# Side-chain replacements in a nanobody against a DUF1476 protein

The target is a DUF1476 domain-containing protein from Cohaesibacter, and the sequence used may represent a single domain of it. The site combines helical surfaces with two loops, and it presents several acidic side chains alongside aromatic and aliphatic ones.

Target sequence: MTTFDNREFGYEAKFAHDQEVIFRATARRNKLIAHWAADKLGFIEEEAGKYADLMIRNSLKVSDDDDVVHRILEDFRNHGMPWSEHRIRQKLSHFMSIALGEVTASA

Starting nanobody (VHH) sequence: QLQLVESGGGLVQAGGSMRLSCAASGSISNYQMGWHRQAPGKQRELVAAIKGGKTAYDDSVKGRFTISRDNTKNTVYLQMNSLKVEDTAVYYCARVDFGYYSPSLYWGQGTQVTVSS

Folding the sequences together gives this model.
């Protein structure tokens, strides 16, 4: 009974913690890229906030990285800014790195 | 359907001034309005935006361009001073409308501004 593998308990706790960190970082990443996209689209003041809130609300419903990228691509295209999907995905990766840093620093 | 009609473009010498107008067929008072431009071979870019009493400008035009509006005439203006050859572009008026899933813009047909040296 005292021979429990502490690494097994630590592994399960670390897995759950890692999933929570990923979840929180993903939410933070989506907020960051939404505000960045609003700035690029030229939304000012409350309009920038409206855009960010819309993006965050829609991404929570679908919970899909491809959905976030494709929404930004469509919005940019409709504003005469046909950025490549590759460039948007680079931005997403950049913001994920920042978000992971913020979440792990505060946890 | 909302229509936006730009006017006031044309040919001007570098250092000169020009005023663009955008007449809307409907209300603009509760919307972000803006001027965008597209130079040959480039993507369309925001020049200036206005919502309520707040304005924003692209860095390349700050201090030279002024956006304003007259809500009673449903008209937006762009005063362009100290014009440079690099300001040569088609200028488009836009109204921002937020839809259920994403924002959209209503665009005018554009007015050509050509700055000669």
């Amino acid at each position: 009974m005292t021979t429990f593998d502490n690494r097994e308990f630590g592994y399960e706790a670390k897995f759950a913690h890692d999933q929570e960190v990923i979840f929180r970082a993903t939410a933070r990443r989506n907020k960051l890229i939404a505000h960045w996209a609003a700035d690029k689209l030229g939304f000012i003041e409350e309009e920038a906030g409206k855009y960010a809130d819309l993006m965050i609300r829609n991404s929570l419903k679908v919970s899909d990285d491809d959905d976030v990228v494709h929404r930004i691509l469509e919005d940019f295209r409709n504003h005469g800014m046909p950025w490549s999907e590759h460039r948007i995905r680079q931005k997403l990766s950049h913001f994920m790195s920042i978000a992971l840093g913020e979440v792990t620093a505060s946890a | 359907q909302l229509q936006l009609v730009e006017s006031g473009g044309g040919l001007v010498q570098a250092g000169g001034s020009m005023r663009l107008s955008c007449a809307a067929s409907g209300s603009i008072s509760n919307y972000q309005m803006g001027w965008h431009r597209q130079a040959p071979g480039k993507q369309r870019e925001l020049v200036a935006a206005i919502k309520g009493g707040k304005t924003a400008y692209d860095d390349s035009v700050k201090g030279r361009f002024t956006i304003s509006r007259d809500n009673t005439k449903n008209t937006v203006y762009l005063q362009m001073n100290s014009l440079k050859v690099e300001d040569t572009a088609v200028y488009y008026c836009a109204r921002v409308d937020f839809g259920y899933y994403s924002p959209s813009l209503y665009w005018g047909q554009g007015t050509q501004v050509t700055v000669s040296s």

Residues are numbered sequentially along each chain, not by an antibody scheme. The target loops run from Gly42 to Ile44 and from Gly80 to Trp83, and the nanobody meets the site with its three complementarity-determining regions (CDRs) and part of its framework. All structures and outcomes here come from computational predictions assessed at the interface, and none is measured. Each round modifies the best design so far and is compared with it.

## Round 1: Lys51Tyr

Binder Lys51, in CDR2, lies against target Ile44 and forms salt bridges with target Glu46 and Glu47, close to the like charge of target Lys50. Replacing it with tyrosine is predicted to be damaging. The variant cannot be placed reliably on the target, so its contacts are unknown. Pairing with the glutamates is probably worth more than relief from the nearby positive charge.

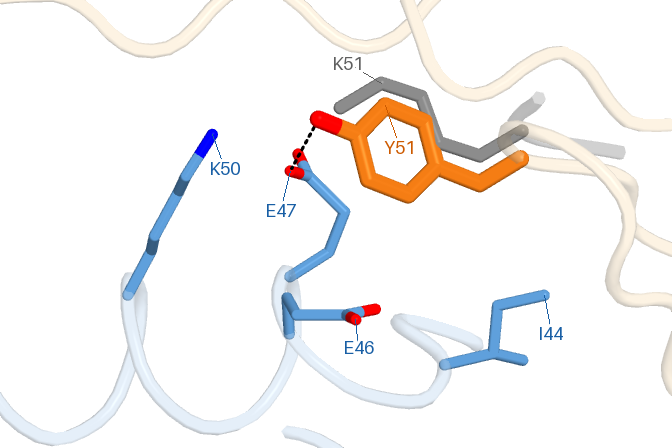
Lys51Tyr is shown with the old side chain in gray, the new one in orange and target Ile44, Glu46, Glu47 and Lys50 in blue. Throughout, dashed lines are the polar contacts of just the one model drawn; some don't hold up in repeat predictions, and the text doesn't count them.

## Round 2: Gln32Met/Leu105Gln

Gln32 in CDR1 hydrogen-bonds to the target backbone at Gly42 and Ile44 and touches Glu47, while Leu105 in CDR3 rests on target His79. The pair of replacements is predicted to be severely damaging. No dependable model of the complex emerges. Methionine cannot reproduce the hydrogen bonds of an amide, and glutamine is more polar than leucine, so either change could be responsible.

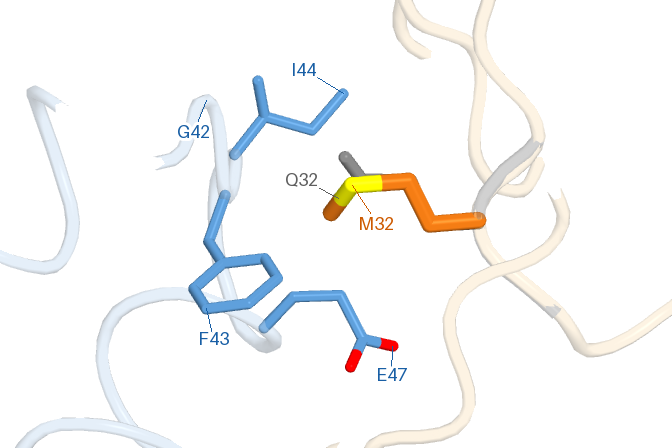
Gln32Met, with the variant laid onto the earlier design's pose, is shown beside target Gly42, Phe43, Ile44 and Glu47.

## Round 3: Gln32Arg

Binder Gln32, with its hydrogen bonds to the backbone of target Gly42 and Ile44, now changes alone. Arginine is predicted to be highly damaging, and the binding geometry is left uncertain. Although a positive charge might seem to suit nearby target Glu47, this position probably needs a compact amide that fits against the loop.

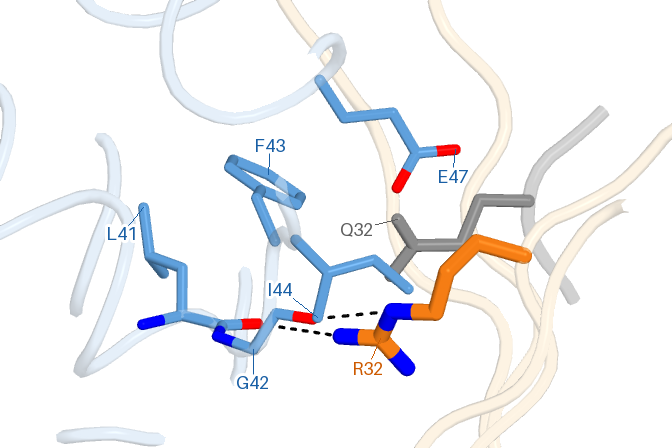
Gln32Arg is shown with target Leu41, Gly42, Phe43, Ile44 and Glu47.

## Round 4: Tyr101Phe/Leu105Lys

In CDR3, Tyr101 uses its backbone to hydrogen-bond with target Asn58, and Leu105 contacts target His79. Together, phenylalanine and lysine are predicted to be damaging. The model gives no trustworthy arrangement of the two proteins, and this round cannot separate the loss of a hydroxyl from the introduction of a charge.

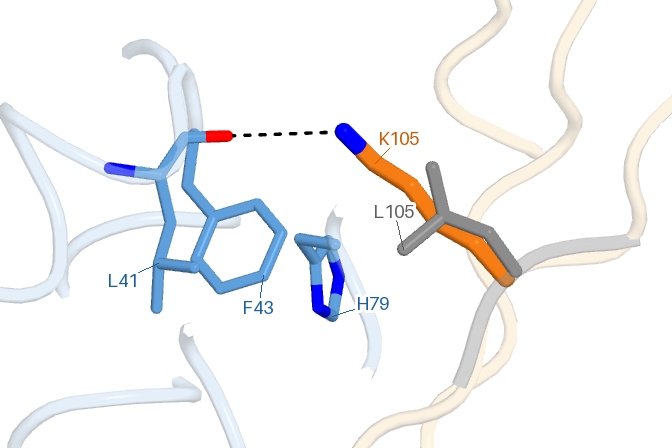
Leu105Lys is shown near target Leu41, Phe43 and His79.

## Round 5: Lys54Asn

Lys54 in CDR2 lies alongside target Glu45. Asparagine is predicted to be tolerated, with no clear gain, so the starting nanobody remains the best design so far. Binder Asn54 still touches the glutamate, which suggests that this contact does not require a positive charge.

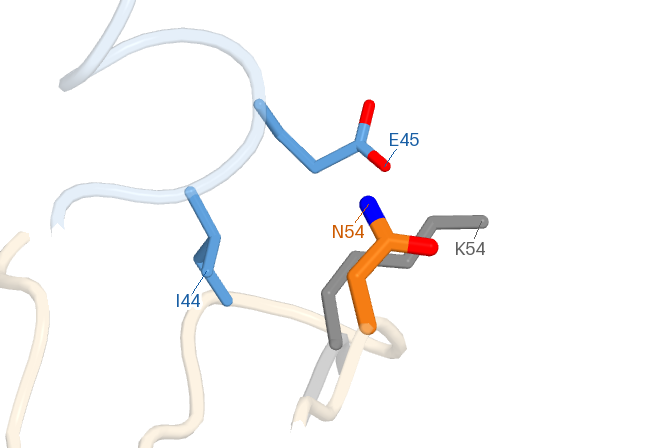
Lys54Asn is shown beside target Ile44 and Glu45.

## Round 6: Ala56Lys/Tyr100Ser

Ala56 in CDR2 touches target Ile44, and the backbone of Tyr100 in CDR3 hydrogen-bonds to target Arg57. This combination is predicted to be advantageous, and both replacements are carried forward.

Binder Lys56 forms a salt bridge with target Asp39, hydrogen-bonds to its backbone and lies across target Gly42 and Ile44. Binder Ser100 lacks the earlier hydrogen bond and only grazes target Leu54, while binder Lys51 shifts its packing from target Ile44 to Glu47. The new charge pair is a plausible source of the gain, although neither replacement is tested alone.

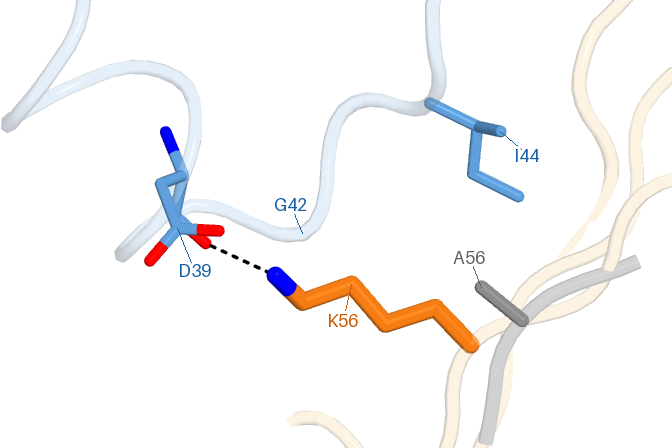
Ala56Lys is shown with target Asp39, Gly42 and Ile44.

## Round 7: Leu105Trp

Binder Leu105 meets the target only at His79. Tryptophan in its place is predicted to be advantageous and joins the best design so far. The indole keeps that contact and extends to target Leu41 and Phe43, while binder framework residue His36 now touches and hydrogen-bonds to target His79. The broad ring probably covers a nonpolar surface that leucine is too small to span.

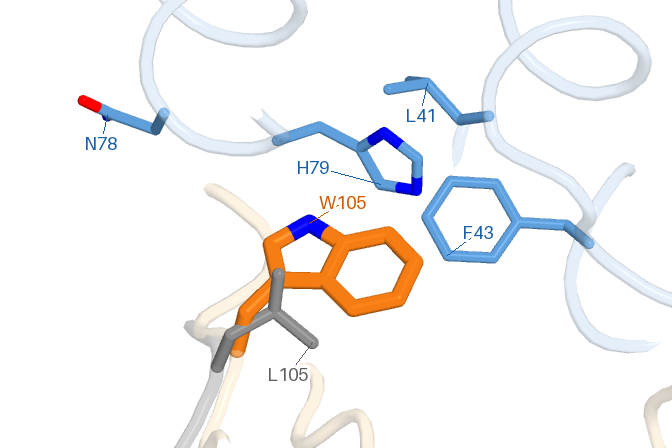
Leu105Trp is shown among target Leu41, Phe43, Asn78 and His79.

## Round 8: Tyr101Phe

Binder Tyr101 reaches target Asn58 through a main-chain hydrogen bond. Removing its hydroxyl is predicted to be neutral, and the change is not kept. Phe101 makes the same bond, which needs no side-chain atoms. This points to Leu105Lys as the likelier cause of the loss in round 4, though the surrounding design has since changed.

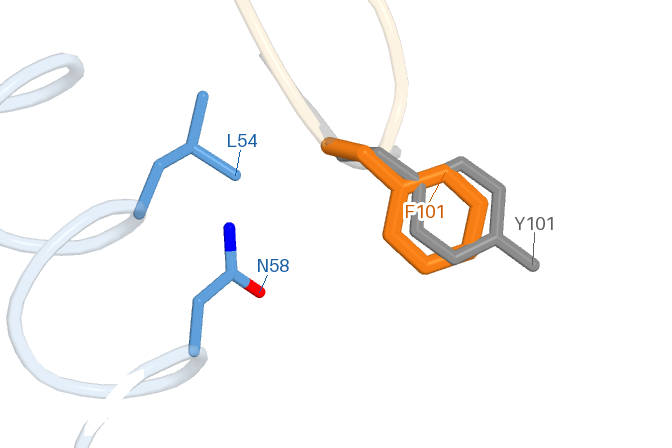
Tyr101Phe is shown beside target Leu54 and Asn58.

## Round 9: Phe98Tyr

Phe98 in CDR3 sits among target Phe43, Glu47, Lys50, Tyr51 and Leu54. Adding a hydroxyl to its ring is predicted to be damaging. Binder Tyr98 hydrogen-bonds to both the side chain and the backbone of target Glu47, but loses contact with Lys50 and Leu54. The polar bonds apparently do not repay the lost packing, so phenylalanine stays.

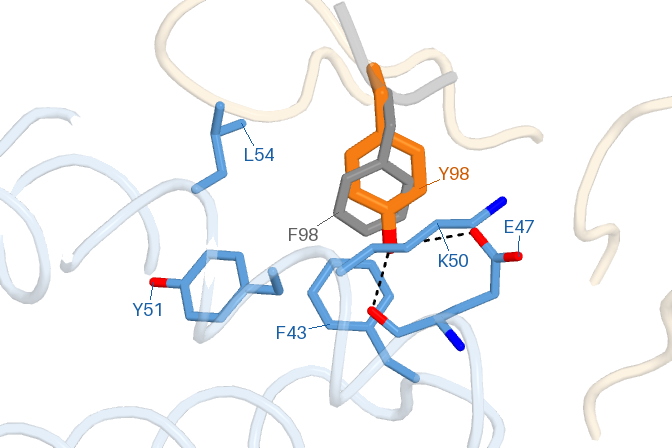
Phe98Tyr is shown with target Phe43, Glu47, Lys50, Tyr51 and Leu54.

## Round 10: Tyr101Ser

Serine removes the whole ring from binder Tyr101, whose backbone bonds to target Asn58. The replacement is predicted to be tolerated without benefit, and tyrosine is retained. The hydrogen bond persists in Ser101, implying that the ring adds little to the interface.

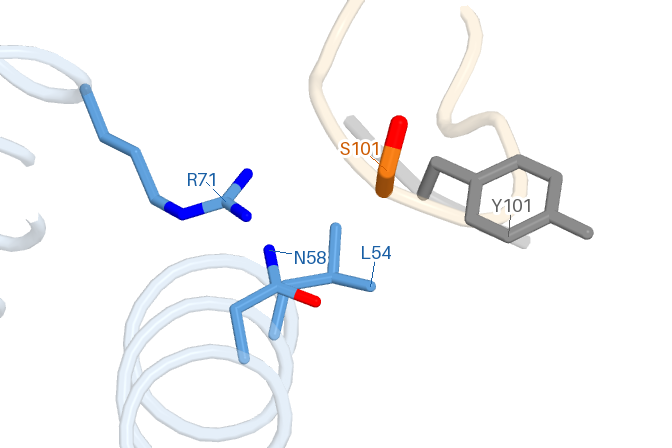
Tyr101Ser is shown near target Leu54, Asn58 and Arg71.

## Round 11: Pro103Tyr

Pro103 in CDR3 rests against target Phe43 and Tyr51. Tyrosine here is predicted to be advantageous and is carried forward. It keeps both contacts, extends to target Leu54 and Asp75, and hydrogen-bonds to the aspartate. A ring on the nonpolar surface, tipped by a hydroxyl at the acidic edge, seems to outweigh the losses elsewhere: binder His36 parts from target His79, and binder Lys56 from target Gly42.

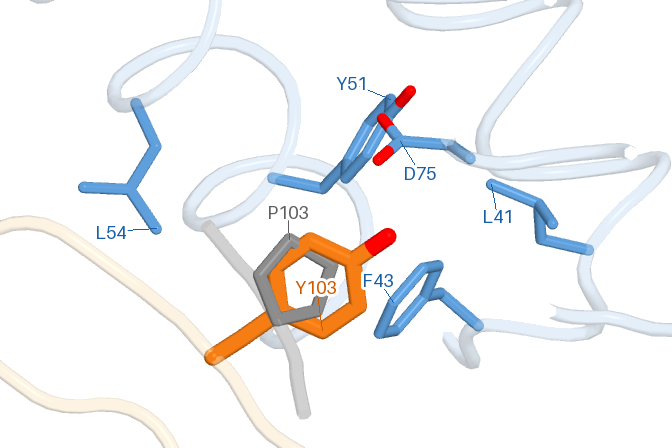
Pro103Tyr is shown with target Leu41, Phe43, Tyr51, Leu54 and Asp75.

## Round 12: Gln32Tyr/Trp105Thr

Binder Gln32 bonds to the backbone of target Gly42 and Ile44 and touches Phe43, Ile44 and Glu47. Binder Trp105 covers target Phe43 and His79. Exchanging them for tyrosine and threonine is predicted to be severely damaging.

Tyr32 stays against the loop but loses the hydrogen bond to target Ile44. Thr105 touches and hydrogen-bonds to target His79 but no longer reaches Phe43. Both changes remove a contact with the same target loop, and their shares of the damage cannot be separated.

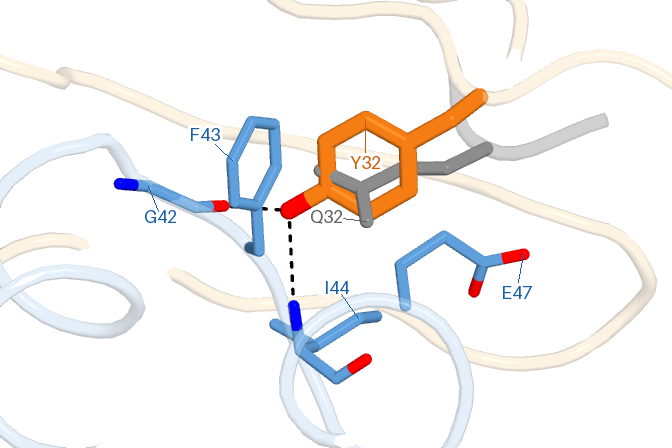
Gln32Tyr is shown beside target Gly42, Phe43, Ile44 and Glu47.

## Round 13: Tyr101Phe

Binder Tyr101, still bonded through its backbone to target Asn58, changes to phenylalanine in a CDR3 that now carries Tyr103. The predicted effect is neutral, and the design stays as it is. Phe101 this time only brushes target Leu54 and Asn58, so even the backbone bond may contribute little.

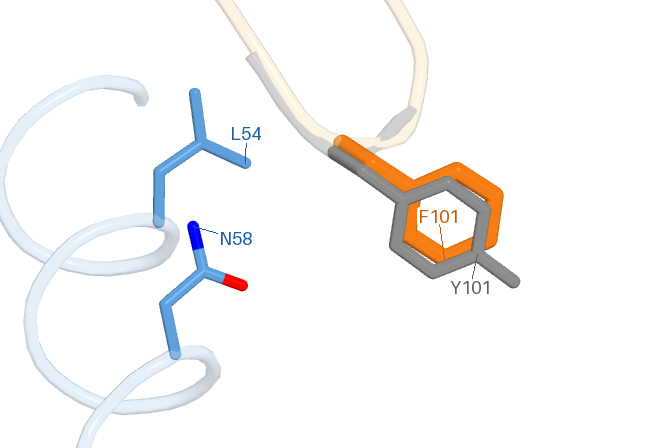
Tyr101Phe is shown with target Leu54 and Asn58.

## Round 14: Ser102Gly

Ser102 in CDR3 makes only marginal contact with target Leu54. Glycine is predicted to be tolerated, but offers no improvement and is not adopted. The contact remains marginal, consistent with a side chain that does little at the interface.

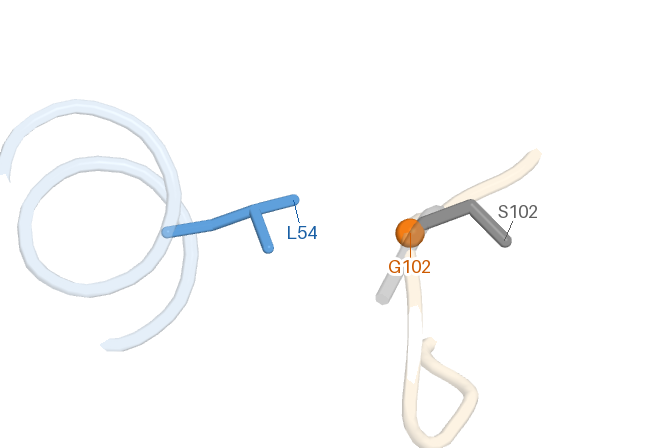
Ser102Gly is shown near target Leu54.

## Round 15: Ile50Phe

Ile50 in CDR2 scarcely reaches target Ile44. With phenylalanine the prediction is essentially unchanged, so isoleucine remains. The larger ring engages the target no further, and a new contact between binder Trp105 and target Gly42 brings no evident benefit.

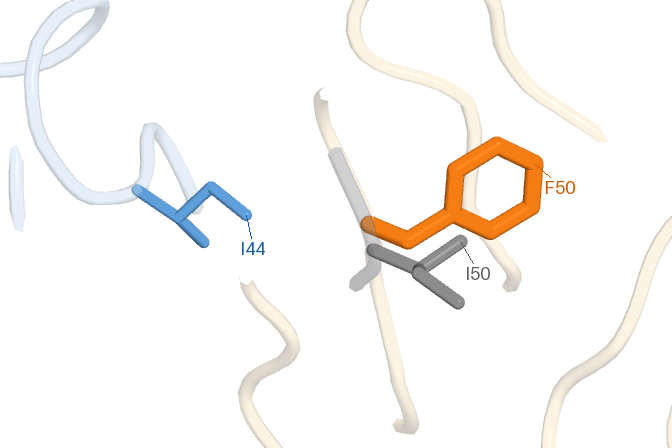
Ile50Phe is shown near target Ile44.

## Round 16: Lys56Ala/Val96Leu

Binder Lys56 pairs with target Asp39 and touches Ile44, while Val96 in CDR3 contacts target Phe43. Restoring alanine at one position and enlarging the other is predicted to be damaging.

Ala56 still touches target Ile44 but cannot form the salt bridge. Leu96 contacts target Glu47 as well as Phe43, binder Gln32 loses its contact with Phe43, and binder Trp105 gains a hydrogen bond to target His79. The result fits a useful role for the salt bridge, but crowding by leucine could also contribute.

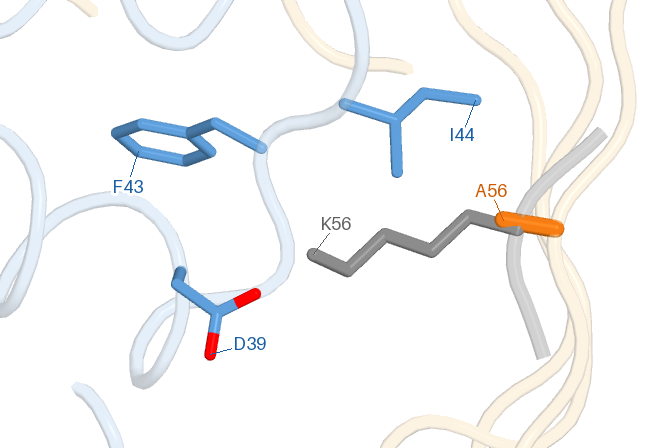
Lys56Ala is shown with target Asp39, Phe43 and Ile44.

## Round 17: Gly99Leu/Trp105Arg

In CDR3, Gly99 lies at the fringe of target Leu54, and Trp105 spans target Phe43 and His79. The double replacement is predicted to be damaging. Leu99 remains peripheral, Arg105 retains only target His79, and binder Lys51 loses its salt bridge to target Glu46. Uncovering target Phe43 is a likely cause, although the loss of glycine's flexibility cannot be excluded.

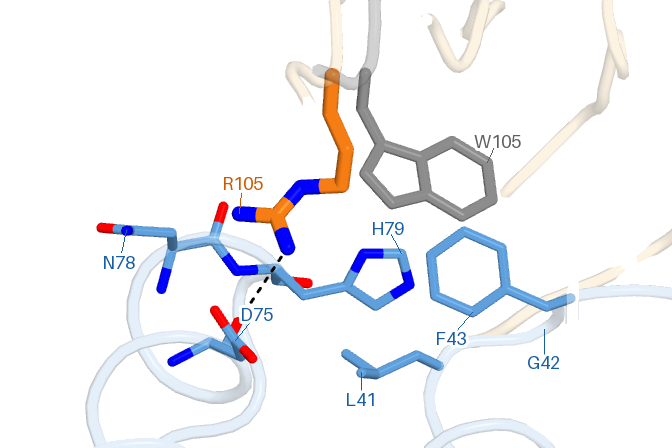
Trp105Arg is shown among target Leu41, Gly42, Phe43, Asp75, Asn78 and His79.

## Round 18: Tyr103Arg

Binder Tyr103 contacts target Phe43, Tyr51, Leu54 and Asp75, with a hydrogen bond to the last. Arginine is predicted to be strongly damaging. It forms a salt bridge with target Asp75 and still touches Tyr51 and Leu54, but leaves Phe43. Elsewhere, binder Gln43 loses a hydrogen bond to target Trp83, and binder Lys56 regains contact with target Gly42. A charge pair appears to be a poor substitute for the nonpolar contact with Phe43 that both proline and tyrosine supply.

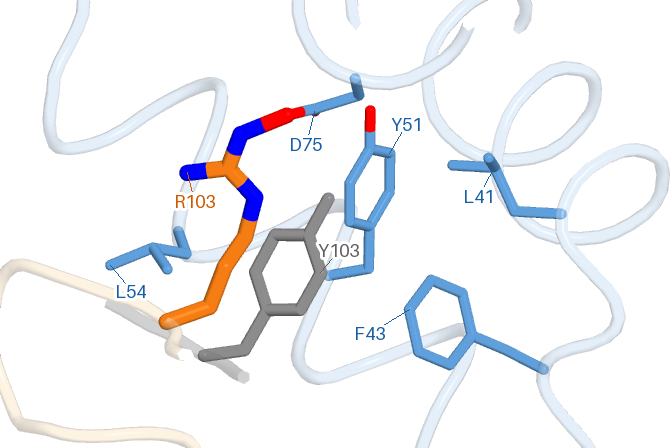
Tyr103Arg is shown with target Leu41, Phe43, Tyr51, Leu54 and Asp75.

## Round 19: Ile50Leu/Ser100Lys

Binder Ile50 only skims target Ile44, and in the current model the backbone of binder Ser100 hydrogen-bonds to target Arg57. The pair is predicted to be tolerated, with no gain, and is not retained. Leu50 is equally peripheral and Lys100 preserves the backbone bond, suggesting that neither side chain matters much here.

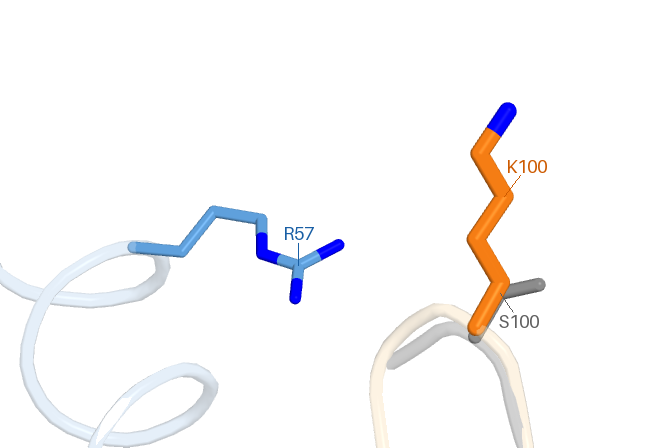
Ser100Lys is shown beside target Arg57.

## The final design: Ala56Lys/Tyr100Ser/Pro103Tyr/Leu105Trp

The best design overall is the one from round 11, which also carries the replacements from rounds 6 and 7. It is predicted to be far better than the starting nanobody, although confidence in its modelled interface is moderate.

Final sequence: QLQLVESGGGLVQAGGSMRLSCAASGSISNYQMGWHRQAPGKQRELVAAIKGGKTKYDDSVKGRFTISRDNTKNTVYLQMNSLKVEDTAVYYCARVDFGSYSYSWYWGQGTQVTVSS

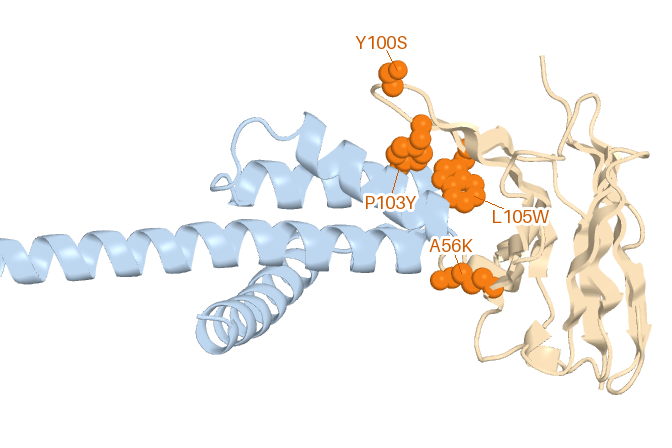
The whole final complex is shown with the target in pale blue, the binder in pale orange and the side chains that differ from the start as orange spheres.

## What this target wants from a binder

The predictions favor aromatic coverage of target Phe43 and its neighbors Tyr51, Leu54 and His79. On the binder this means phenylalanine at 98, tyrosine at 103 with its hydroxyl reaching target Asp75, and tryptophan at 105. Single replacements support each of these choices.

Around that core, the predictions favor glutamine at binder position 32, bonded to the backbone of target Gly42 and Ile44, and lysine at 51, facing target Glu46 and Glu47. Lysine at 56, opposite target Asp39, also appears useful, though it changes only in paired replacements. Binder framework residues Gln43, Arg44, Leu46 and Trp107 contact the target too, but their importance is untested. Binder positions 50, 54 and 100 to 102 accept the replacements tried.

The models argue against replacing binder Gln32, removing the charge at 51, or giving up contact with target Phe43 at 103 or 105. They also caution against adding polar interactions at the expense of packing: binder Tyr98 gains hydrogen bonds and Arg103 gains a salt bridge, yet both are predicted to be damaging. The favored side chains keep the nonpolar patch covered and reach the acidic residues at its edges.